# Antibody side chains at the surface of a transcription factor IIS-like protein

The target, transcription factor IIS-like protein: MAAFWLGTIKNMIDVKVICDACDKEIITESIVIQEERFADGLINAFFVCSSCGKKHHLLYHDDKTKELQAKIQACDDIHQKAKKKALVRKLKARLDQINNRV

The starting antibody Fv, numbered sequentially along each chain: VH: QVQLVESGGGVAQPGRSLRLSCAASGFSFNIYEMHWVRQAPGKGLEWVAGIGSFLLNKYYTDSVKGRFTISRDNSRSTLYLDINSLRAEDTAVYYCARTWFLFDDQEFDLWGLGTLVTVSS VL: DIQVTQSPSSLSAFVGDRVTITCRASQGISYYLNWYQQKPGRAPKLLISSASGLERGVPSRFTASGSGTHFTLTISSLQPEDFATYYCQQGKSPRHVAFGGGTKVDIK

Predicted structure:
Amino acid sequence: MAAFWLGTIKNMIDVKVICDACDKEIITESIVIQEERFADGLINAFFVCSSCGKKHHLLYHDDKTKELQAKIQACDDIHQKAKKKALVRKLKARLDQINNRV
Amino acid sequence: QVQLVESGGGVAQPGRSLRLSCAASGFSFNIYEMHWVRQAPGKGLEWVAGIGSFLLNKYYTDSVKGRFTISRDNSRSTLYLDINSLRAEDTAVYYCARTWFLFDDQEFDLWGLGTLVTVSS
Amino acid sequence: DIQVTQSPSSLSAFVGDRVTITCRASQGISYYLNWYQQKPGRAPKLLISSASGLERGVPSRFTASGSGTHFTLTISSLQPEDFATYYCQQGKSPRHVAFGGGTKVDIK
């Protein structure tokens, strides 16, 4: 599950990431996505700055979004394009619901 | 409502600086990549800059590198563009636009109405 | 950097005509090509994503196809509300998003 988010982040490999707490560069190849699960079923995905230890929140998600991610990853990009698009819309809507509570 | 609203445009002299803002509402700003796209009067669309959702990675078209700075404040759901050393060719309507952080396709599914920057001596 | 070029730059057609707009990429972009409609004084609106996927609410008279370097947008029966400028946009490279030059569609 964490590998899915990490794969998405690694598509950004050409960019410098600067920690907003210690102003040091974070090496994107060294980022390890961690998860913490709350009692209400929410999961916080985050990583930790290797220099200062600051926790960098990425997003909240849940078991339903993990299900949707798995179904999307199983889709053939050529032959199941419409199915993949519909699943992506569902994932988008649920992540918006979860994360728009702020 | 789901919307993007730009502000901060106006008339400025060459060599001056200007900050554009884009206020987001009705969606989870922090999980979208944000972009600035400009359109000179009577001309086509030109991508200017983009900023990532989580790692705040920044990208610029070559003509603005070193002069423009894109930034965002997720706690205020606001995107910024700091335009320094303004030139006549920077005259345009500036749009903010969003794309979702997941997957490879950089499709812009929501745009603001734009803010006009006019650079004249 | 991946450039996209559009043709024609403008066209005029009657209501009911079939019109086709072409977009070519300077290198292969798989299916990461999007189409936008922009009416005068308004922001662009996403019509097509992923080369051929109609966005919600887009009329079925719009179709698009292509992959690699050659892409088309077709309006099968042009309507008065389709008067607009159309842009293609490559969405593969986050560092260098690029728009085509636009195709202005005027109704005769």

All structures and binding effects here are predictions, and none has been measured.

## Heavy CDR3 and the light chain

The first mutant combines heavy L102I with light S49V and S52K. Heavy Leu102 rests against target Phe4, Trp5 and Thr8, while light Ser49 and Ser52 hydrogen-bond to target Lys85 and Lys81, respectively. By the model, this mutant is less likely to bind, so the start remains the parent sequence, the best design so far. The isoleucine keeps only target Trp5, both hydrogen bonds vanish, and light Glu55 loses its salt bridge to target Lys85. Thinner packing and poorer partners for the lysines may both contribute.

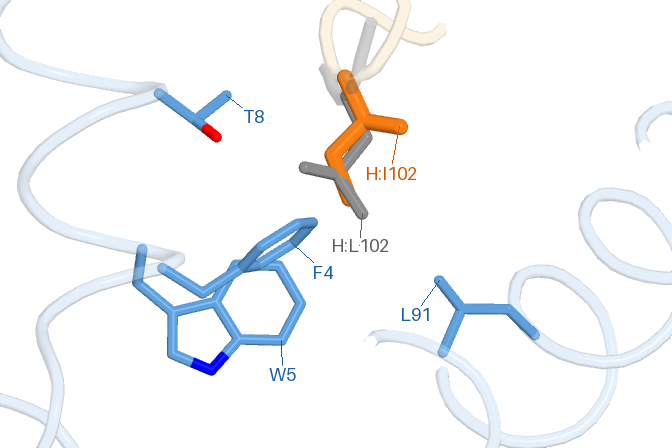
Heavy L102I near target Phe4, Trp5 and Thr8, with the old side chain gray, the new one orange and target residues blue. Throughout, dashed lines are the polar contacts of just the one model drawn; only those that persist from model to model count as bonds in the text.

## Heavy CDR1 and the target's C-terminal end

Next come heavy I31L and N57D. Heavy Ile31 touches target Leu95, and heavy Asn57 touches target Val15. The predicted chance of binding is about the same, and neither swap is kept. The leucine extends to target Leu59 and Asn99, and the aspartate stays on target Val15, so wider contact need not bring a gain.

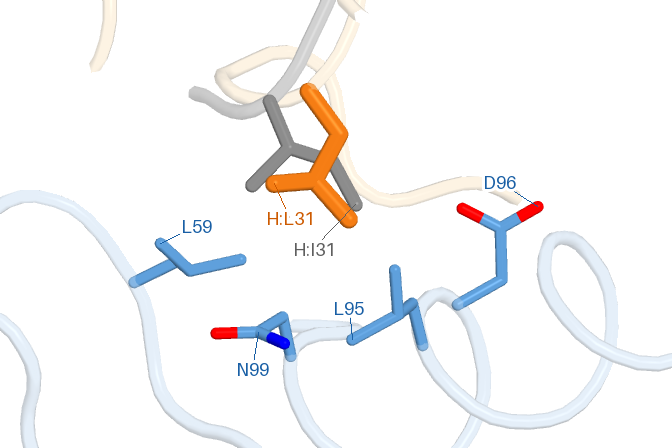
Heavy I31L beside target Leu59, Leu95 and Asn99.

Heavy I31L, at target Leu95, is now paired with light P94R, which replaces a proline with no lasting target contact. The model finds this mutant more likely to bind, and it becomes the parent sequence. The leucine again spans target Leu59, Leu95 and Asn99, while the arginine only grazes target Thr8, Asn11 and Met12. These contacts do not explain why this pairing fares better than the previous one.

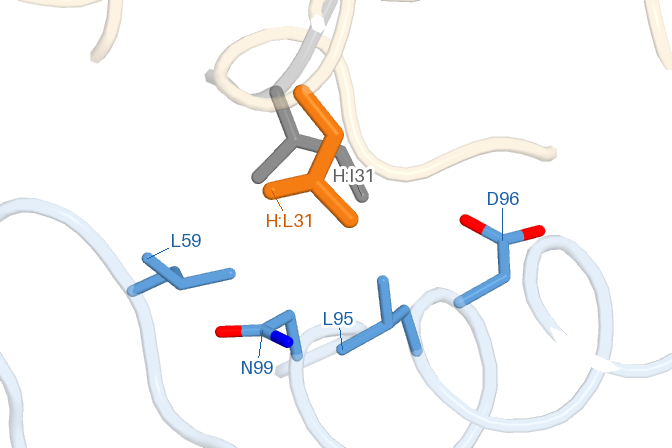
Heavy I31L among target Leu59, Leu95, Asp96 and Asn99.

Heavy S28A and W100F arrive with light S52D. Heavy Ser28 hydrogen-bonds to target Asp96 and Asn100, the tryptophan covers target Val88, Leu91, Lys92 and Leu95, and light Ser52 hydrogen-bonds to target Lys81. Binding becomes more likely by the model, and all three swaps are carried forward. The aspartate forms a salt bridge with target Lys81, and the alanine keeps a backbone bond to target Asp96. The smaller phenylalanine retains target Lys92 and Leu95, and heavy Tyr32 gains a hydrogen bond to that lysine. Charge pairing and a better seated tyrosine are plausible reasons, though no swap is isolated.

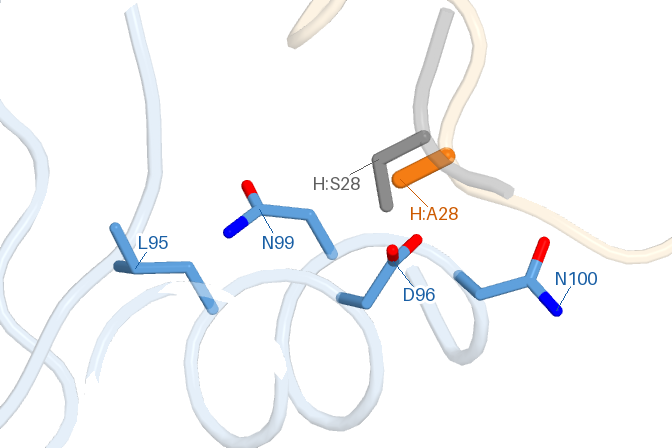
Heavy S28A beside target Asp96, Asn99 and Asn100.

Consider heavy L31T, Y32V and N57W. The leucine contacts target Leu59, Leu95 and Asn99, the tyrosine hydrogen-bonds to target Lys92 and Asp96, and the asparagine meets target Met12 and Val15. This mutant is predicted to be less likely to bind and is dropped. Threonine keeps only target Asn99, tryptophan only target Val15, and valine has no steady partner. The shorter CDR1 side chains probably lack the necessary reach.

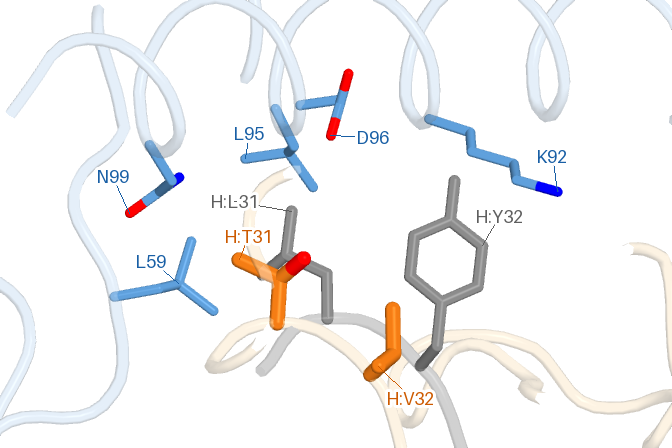
Heavy L31T and Y32V facing target Leu59, Lys92, Leu95 and Asp96.

## Contacts across the heavy loops

Heavy F54M accompanies light Y31S and R94F. The old residues respectively touch target Leu58, lean on target Lys81, and skim target Asn11 and Met12. By the model, the mutant is about as likely to bind as the parent sequence, which stays. Methionine adds target Leu59 and the new phenylalanine settles against target Asn11, but serine nearly loses target Lys81. Gains and losses may cancel.

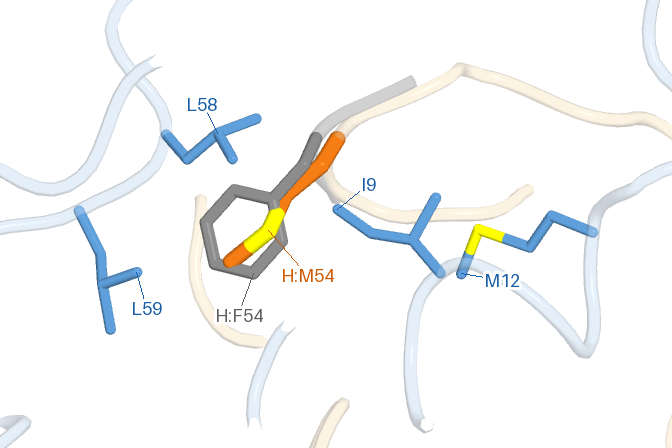
Heavy F54M near target Ile9, Leu58 and Leu59.

Heavy Y59H and F103E replace a tyrosine on target Val15 and a phenylalanine on target Val88 and Lys92. The modelled likelihood of binding hardly moves, and neither is adopted. Histidine only brushes target Asp14, while glutamate forms a salt bridge with target Lys85. On this lysine-rich helix, a charge pair may compensate for lost packing.

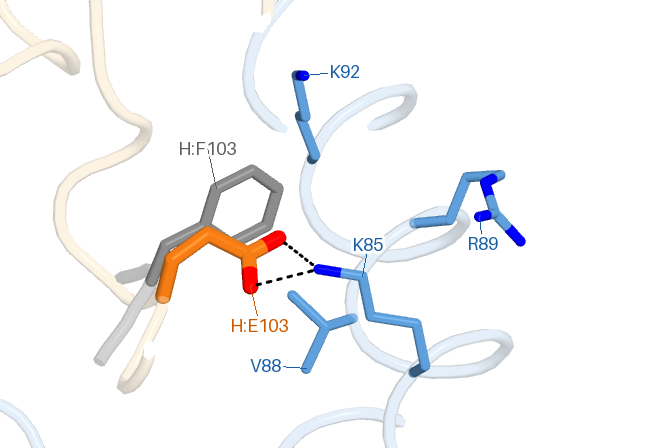
Heavy F103E beside target Lys85, Val88 and Lys92.

The next swaps are heavy N57D and L102Y with light R94P. The asparagine touches target Met12 and Val15, the leucine sits among target Phe4, Trp5, Thr8 and Leu91, and the arginine skims target Asn11 and Met12. Predicted binding is about equally likely, so the parent sequence stands. Aspartate keeps target Val15, tyrosine keeps only target Phe4, and proline has no stable contact. A new salt bridge from heavy Glu107 to target Lys92 may offset these losses.

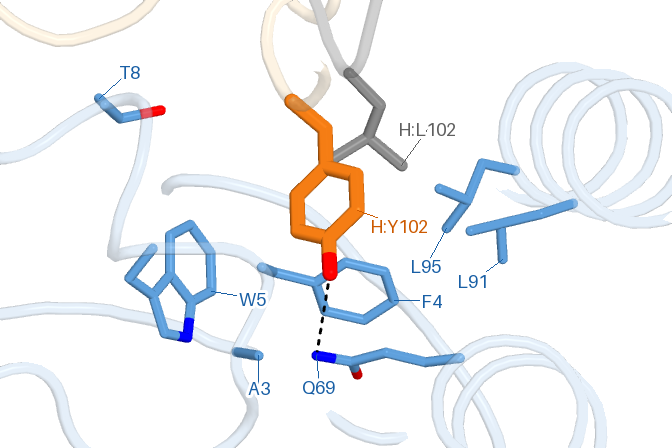
Heavy L102Y near target Phe4, Trp5, Thr8 and Leu91.

Now take heavy F27Y and L31V with light S50F. Heavy Phe27 grazes target Asp96 and Asn100, heavy Leu31 spans target Leu59, Leu95 and Asn99, and light Ser50 hydrogen-bonds to target Lys81 and Lys85. The model makes binding less likely, and the swaps are discarded. Tyrosine remains peripheral, valine reaches only target Leu59, and the new phenylalanine trades hydrogen bonds for packing against target Asp77 and Lys81. As with threonine, a short side chain at heavy position 31 may be part of the cost.

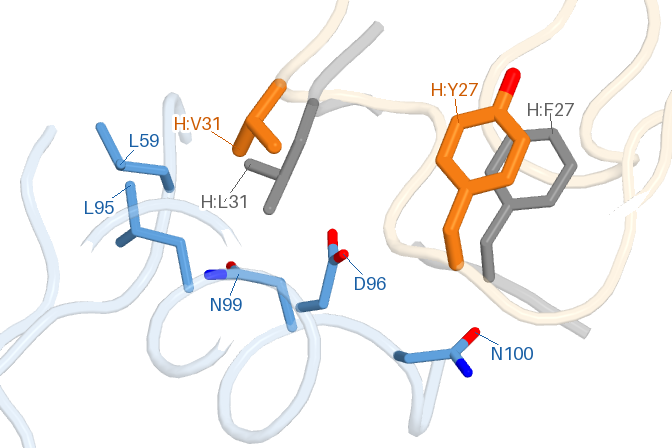
Heavy L31V and F27Y with target Leu59, Leu95, Asp96 and Asn100.

Heavy F27Q, Y32W and F54D alter the ring near target Asn100, the tyrosine bonded to target Lys92 and Asp96, and the ring on target Leu58. Less likely to bind by the model, this mutant is set aside. Glutamine stays marginal, tryptophan keeps only the bond to target Asp96, and aspartate scarcely reaches target His57 and Leu58. Losing the lysine contact and placing a charge beside a nonpolar patch could each hurt.

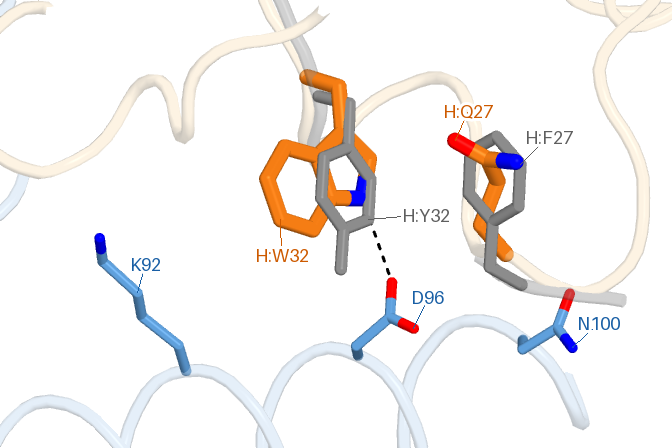
Heavy Y32W and F27Q near target Lys92, Asp96 and Asn100.

## Heavy CDR3 and the target helices

Heavy D104P and light R94P replace an aspartate paired with target Lys84 and an arginine skimming target Asn11 and Met12. The predicted chance of binding holds level, and the parent sequence is retained. The heavy proline loses the salt bridge, and the light one just brushes target Met12. Neither original side chain seems essential.

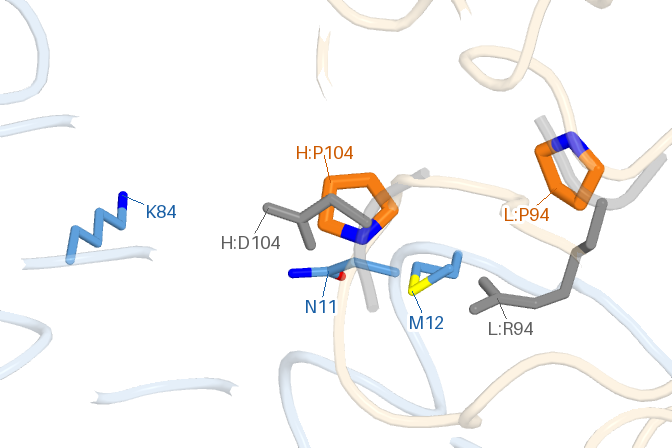
Light R94P and heavy D104P with target Asn11, Met12 and Lys84.

Heavy L102I returns with light S49A. The leucine contacts target Phe4, Trp5, Thr8 and Leu91, and the serine hydrogen-bonds to target Lys85 and Arg89. The model finds binding about as likely as before, and nothing is carried forward. Isoleucine gives up only target Thr8, while alanine loses the hydrogen bonds. The first mutant's decline may therefore reflect its other swaps or its different background.

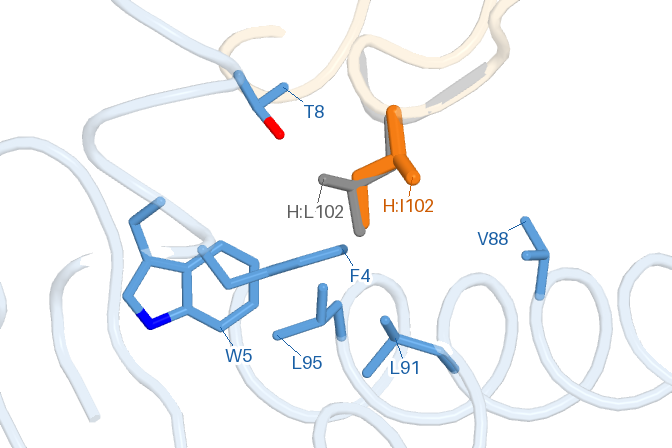
Heavy L102I among target Phe4, Trp5, Thr8 and Leu91.

Heavy K58T, L102Y and Q106V change a lysine grazing target Val15, the same leucine beside target Trp5, and a glutamine without steady contact. This mutant is more likely to bind, by the model, and becomes the parent sequence. Threonine and valine add no contacts, but tyrosine now joins target Trp5 to target Ile72, Val88 and Leu91. A ring filling space between helices is a plausible reason. However, the same tyrosine sits differently in the earlier mutant, with no gain, so its companions may matter.

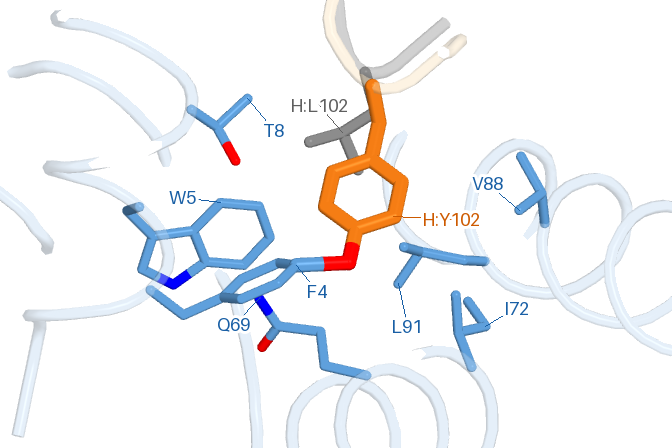
Heavy L102Y among target Trp5, Ile72, Val88 and Leu91.

Heavy F100Q and Y102K come with light A51T. The phenylalanine leans on target Lys92, the tyrosine occupies the site just described, and the alanine grazes target Lys81. By the model, binding is far less likely, and the mutant is dropped. No reliable structure of the complex emerges, so its contacts are unknown. Replacing rings with polar or charged groups probably removes important hydrophobic packing.

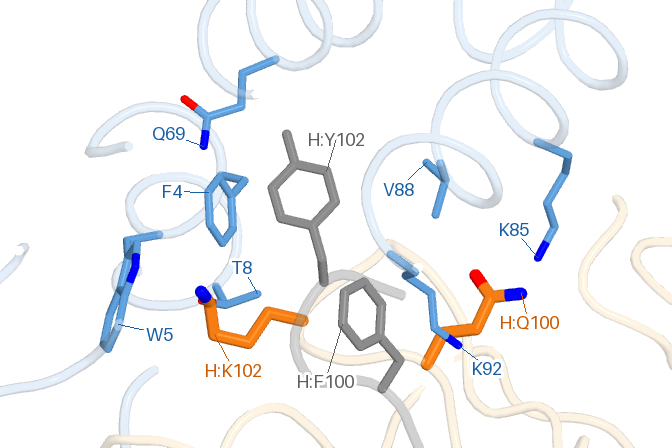
Heavy Y102K and F100Q with target Trp5, Val88 and Lys92.

## Heavy CDR2 and the loop around target Val15

In heavy N57D, T58K and D104K, the asparagine hydrogen-bonds to the backbone of target Met12 and touches target Ile13 and Val15. The threonine skims target Val15, and the old aspartate pairs with target Lys84 while lying near target Asp77. The modelled chance of binding is little changed, so the parent sequence stays. Heavy Asp57 keeps the packing without the bond, and heavy Lys58 makes no steady contact. Heavy Lys104 pairs with target Asp77 but lies near target Lys84, so attraction and repulsion appear to trade places.

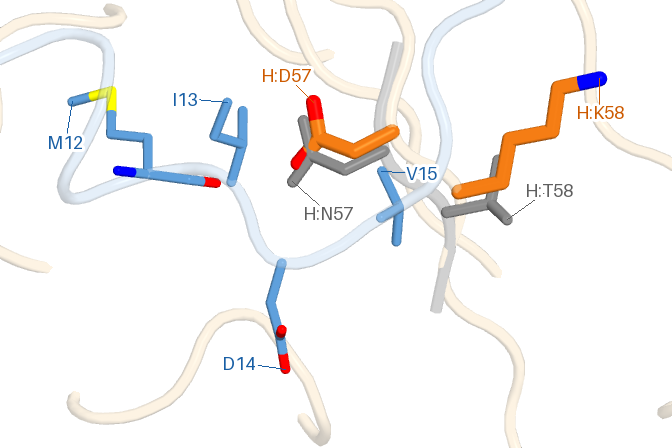
Heavy N57D and T58K beside target Met12, Ile13 and Val15.

Heavy N57L and Y102F are combined with light R94S. The asparagine holds the target loop, the tyrosine contacts target Trp5, Ile72, Val88 and Leu91, and the arginine has no stable partner. The model judges this mutant far less likely to bind, and it is discarded. Leucine touches target Met12 and Val15 without a hydrogen bond, while phenylalanine gains target Phe4 but leaves target Ile72 and Val88. The tyrosine hydroxyl may help position the ring, although its effect is not isolated.

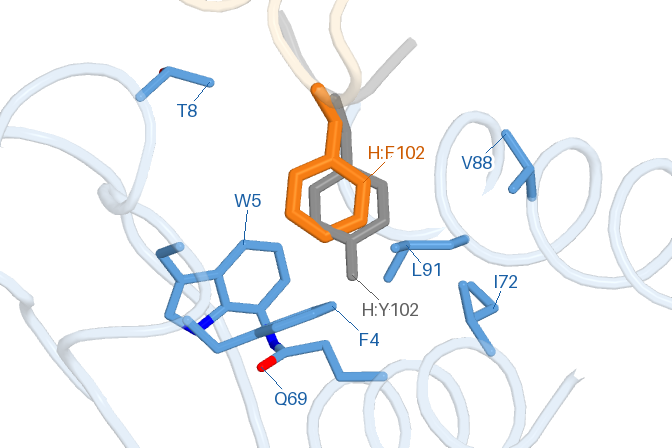
Heavy Y102F among target Phe4, Trp5, Ile72 and Val88.

Heavy N57L and T58E, both at target Val15, next join light D52E, at the salt bridge to target Lys81. Predicted binding is less likely, leaving the parent sequence in place. Leucine again lacks the backbone bond and misses target Ile13, and neither glutamate finds a steady partner. The lost salt bridge suggests that side-chain length matters as well as charge.

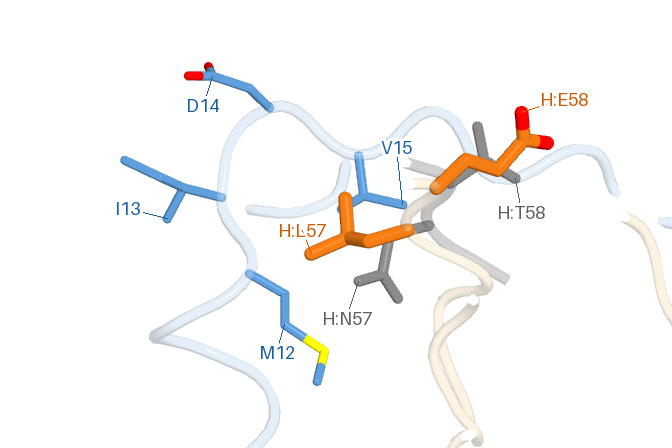
Heavy N57L and T58E near target Met12, Ile13 and Val15.

Heavy N57V, R98D and F100W replace the loop-binding asparagine, an arginine close to the like-charged target Lys92, and the phenylalanine on that lysine. This mutant is less likely to bind, by the model, and is not kept. Valine retains only target Val15, aspartate makes no steady contact, and tryptophan covers target Val88, Leu91, Lys92 and Leu95. Heavy Tyr102 loses target Val88, so crowding by the larger ring may add to the cost of reduced loop contact.

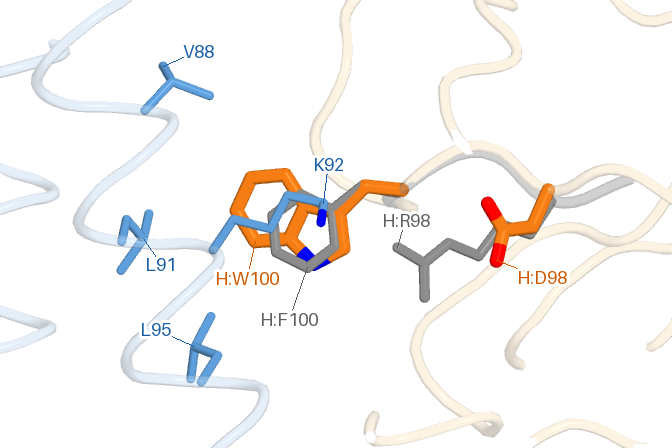
Heavy F100W and R98D beside target Val88, Leu91, Lys92 and Leu95.

## The whole interface

The best design carries heavy S28A, I31L, K58T, W100F, L102Y and Q106V, with light S52D and P94R. By the model, it is far more likely to bind than the start, and its interface is confidently predicted.

Its sequence: VH: QVQLVESGGGVAQPGRSLRLSCAASGFAFNLYEMHWVRQAPGKGLEWVAGIGSFLLNTYYTDSVKGRFTISRDNSRSTLYLDINSLRAEDTAVYYCARTFFYFDDVEFDLWGLGTLVTVSS VL: DIQVTQSPSSLSAFVGDRVTITCRASQGISYYLNWYQQKPGRAPKLLISSADGLERGVPSRFTASGSGTHFTLTISSLQPEDFATYYCQQGKSRRHVAFGGGTKVDIK

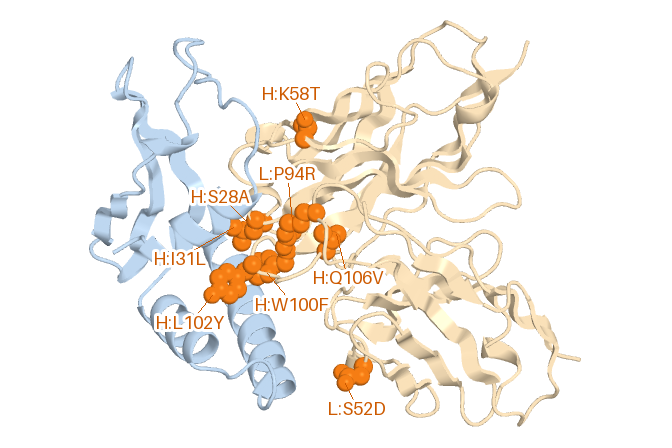
The final complex, with the target pale blue, the binder pale orange and side chains that differ from the start as orange spheres.

Because the swaps come in groups, preferences at single positions are inferences. The predictions favor an aromatic center at heavy positions 100 to 103, with heavy Tyr102 between target Trp5, Ile72, Val88 and Leu91. Around it, they favor heavy Leu31 across target Leu59 and Leu95, heavy Tyr32 bonded to target Lys92 and Asp96, nonpolar side chains at heavy 54 and 55, and a small polar asparagine or aspartate at heavy 57. Light Ser50 and Asp52 suit target Lys85 and Lys81. Salt bridges from heavy Asp109 to target Lys92 and from light Arg95 to target Asp14 are present, though untested.

The predictions disfavor combinations that shorten heavy 31 or 32, put a charge at heavy 54 or 102, make heavy 57 hydrophobic, or cost light 52 its contact with target Lys81.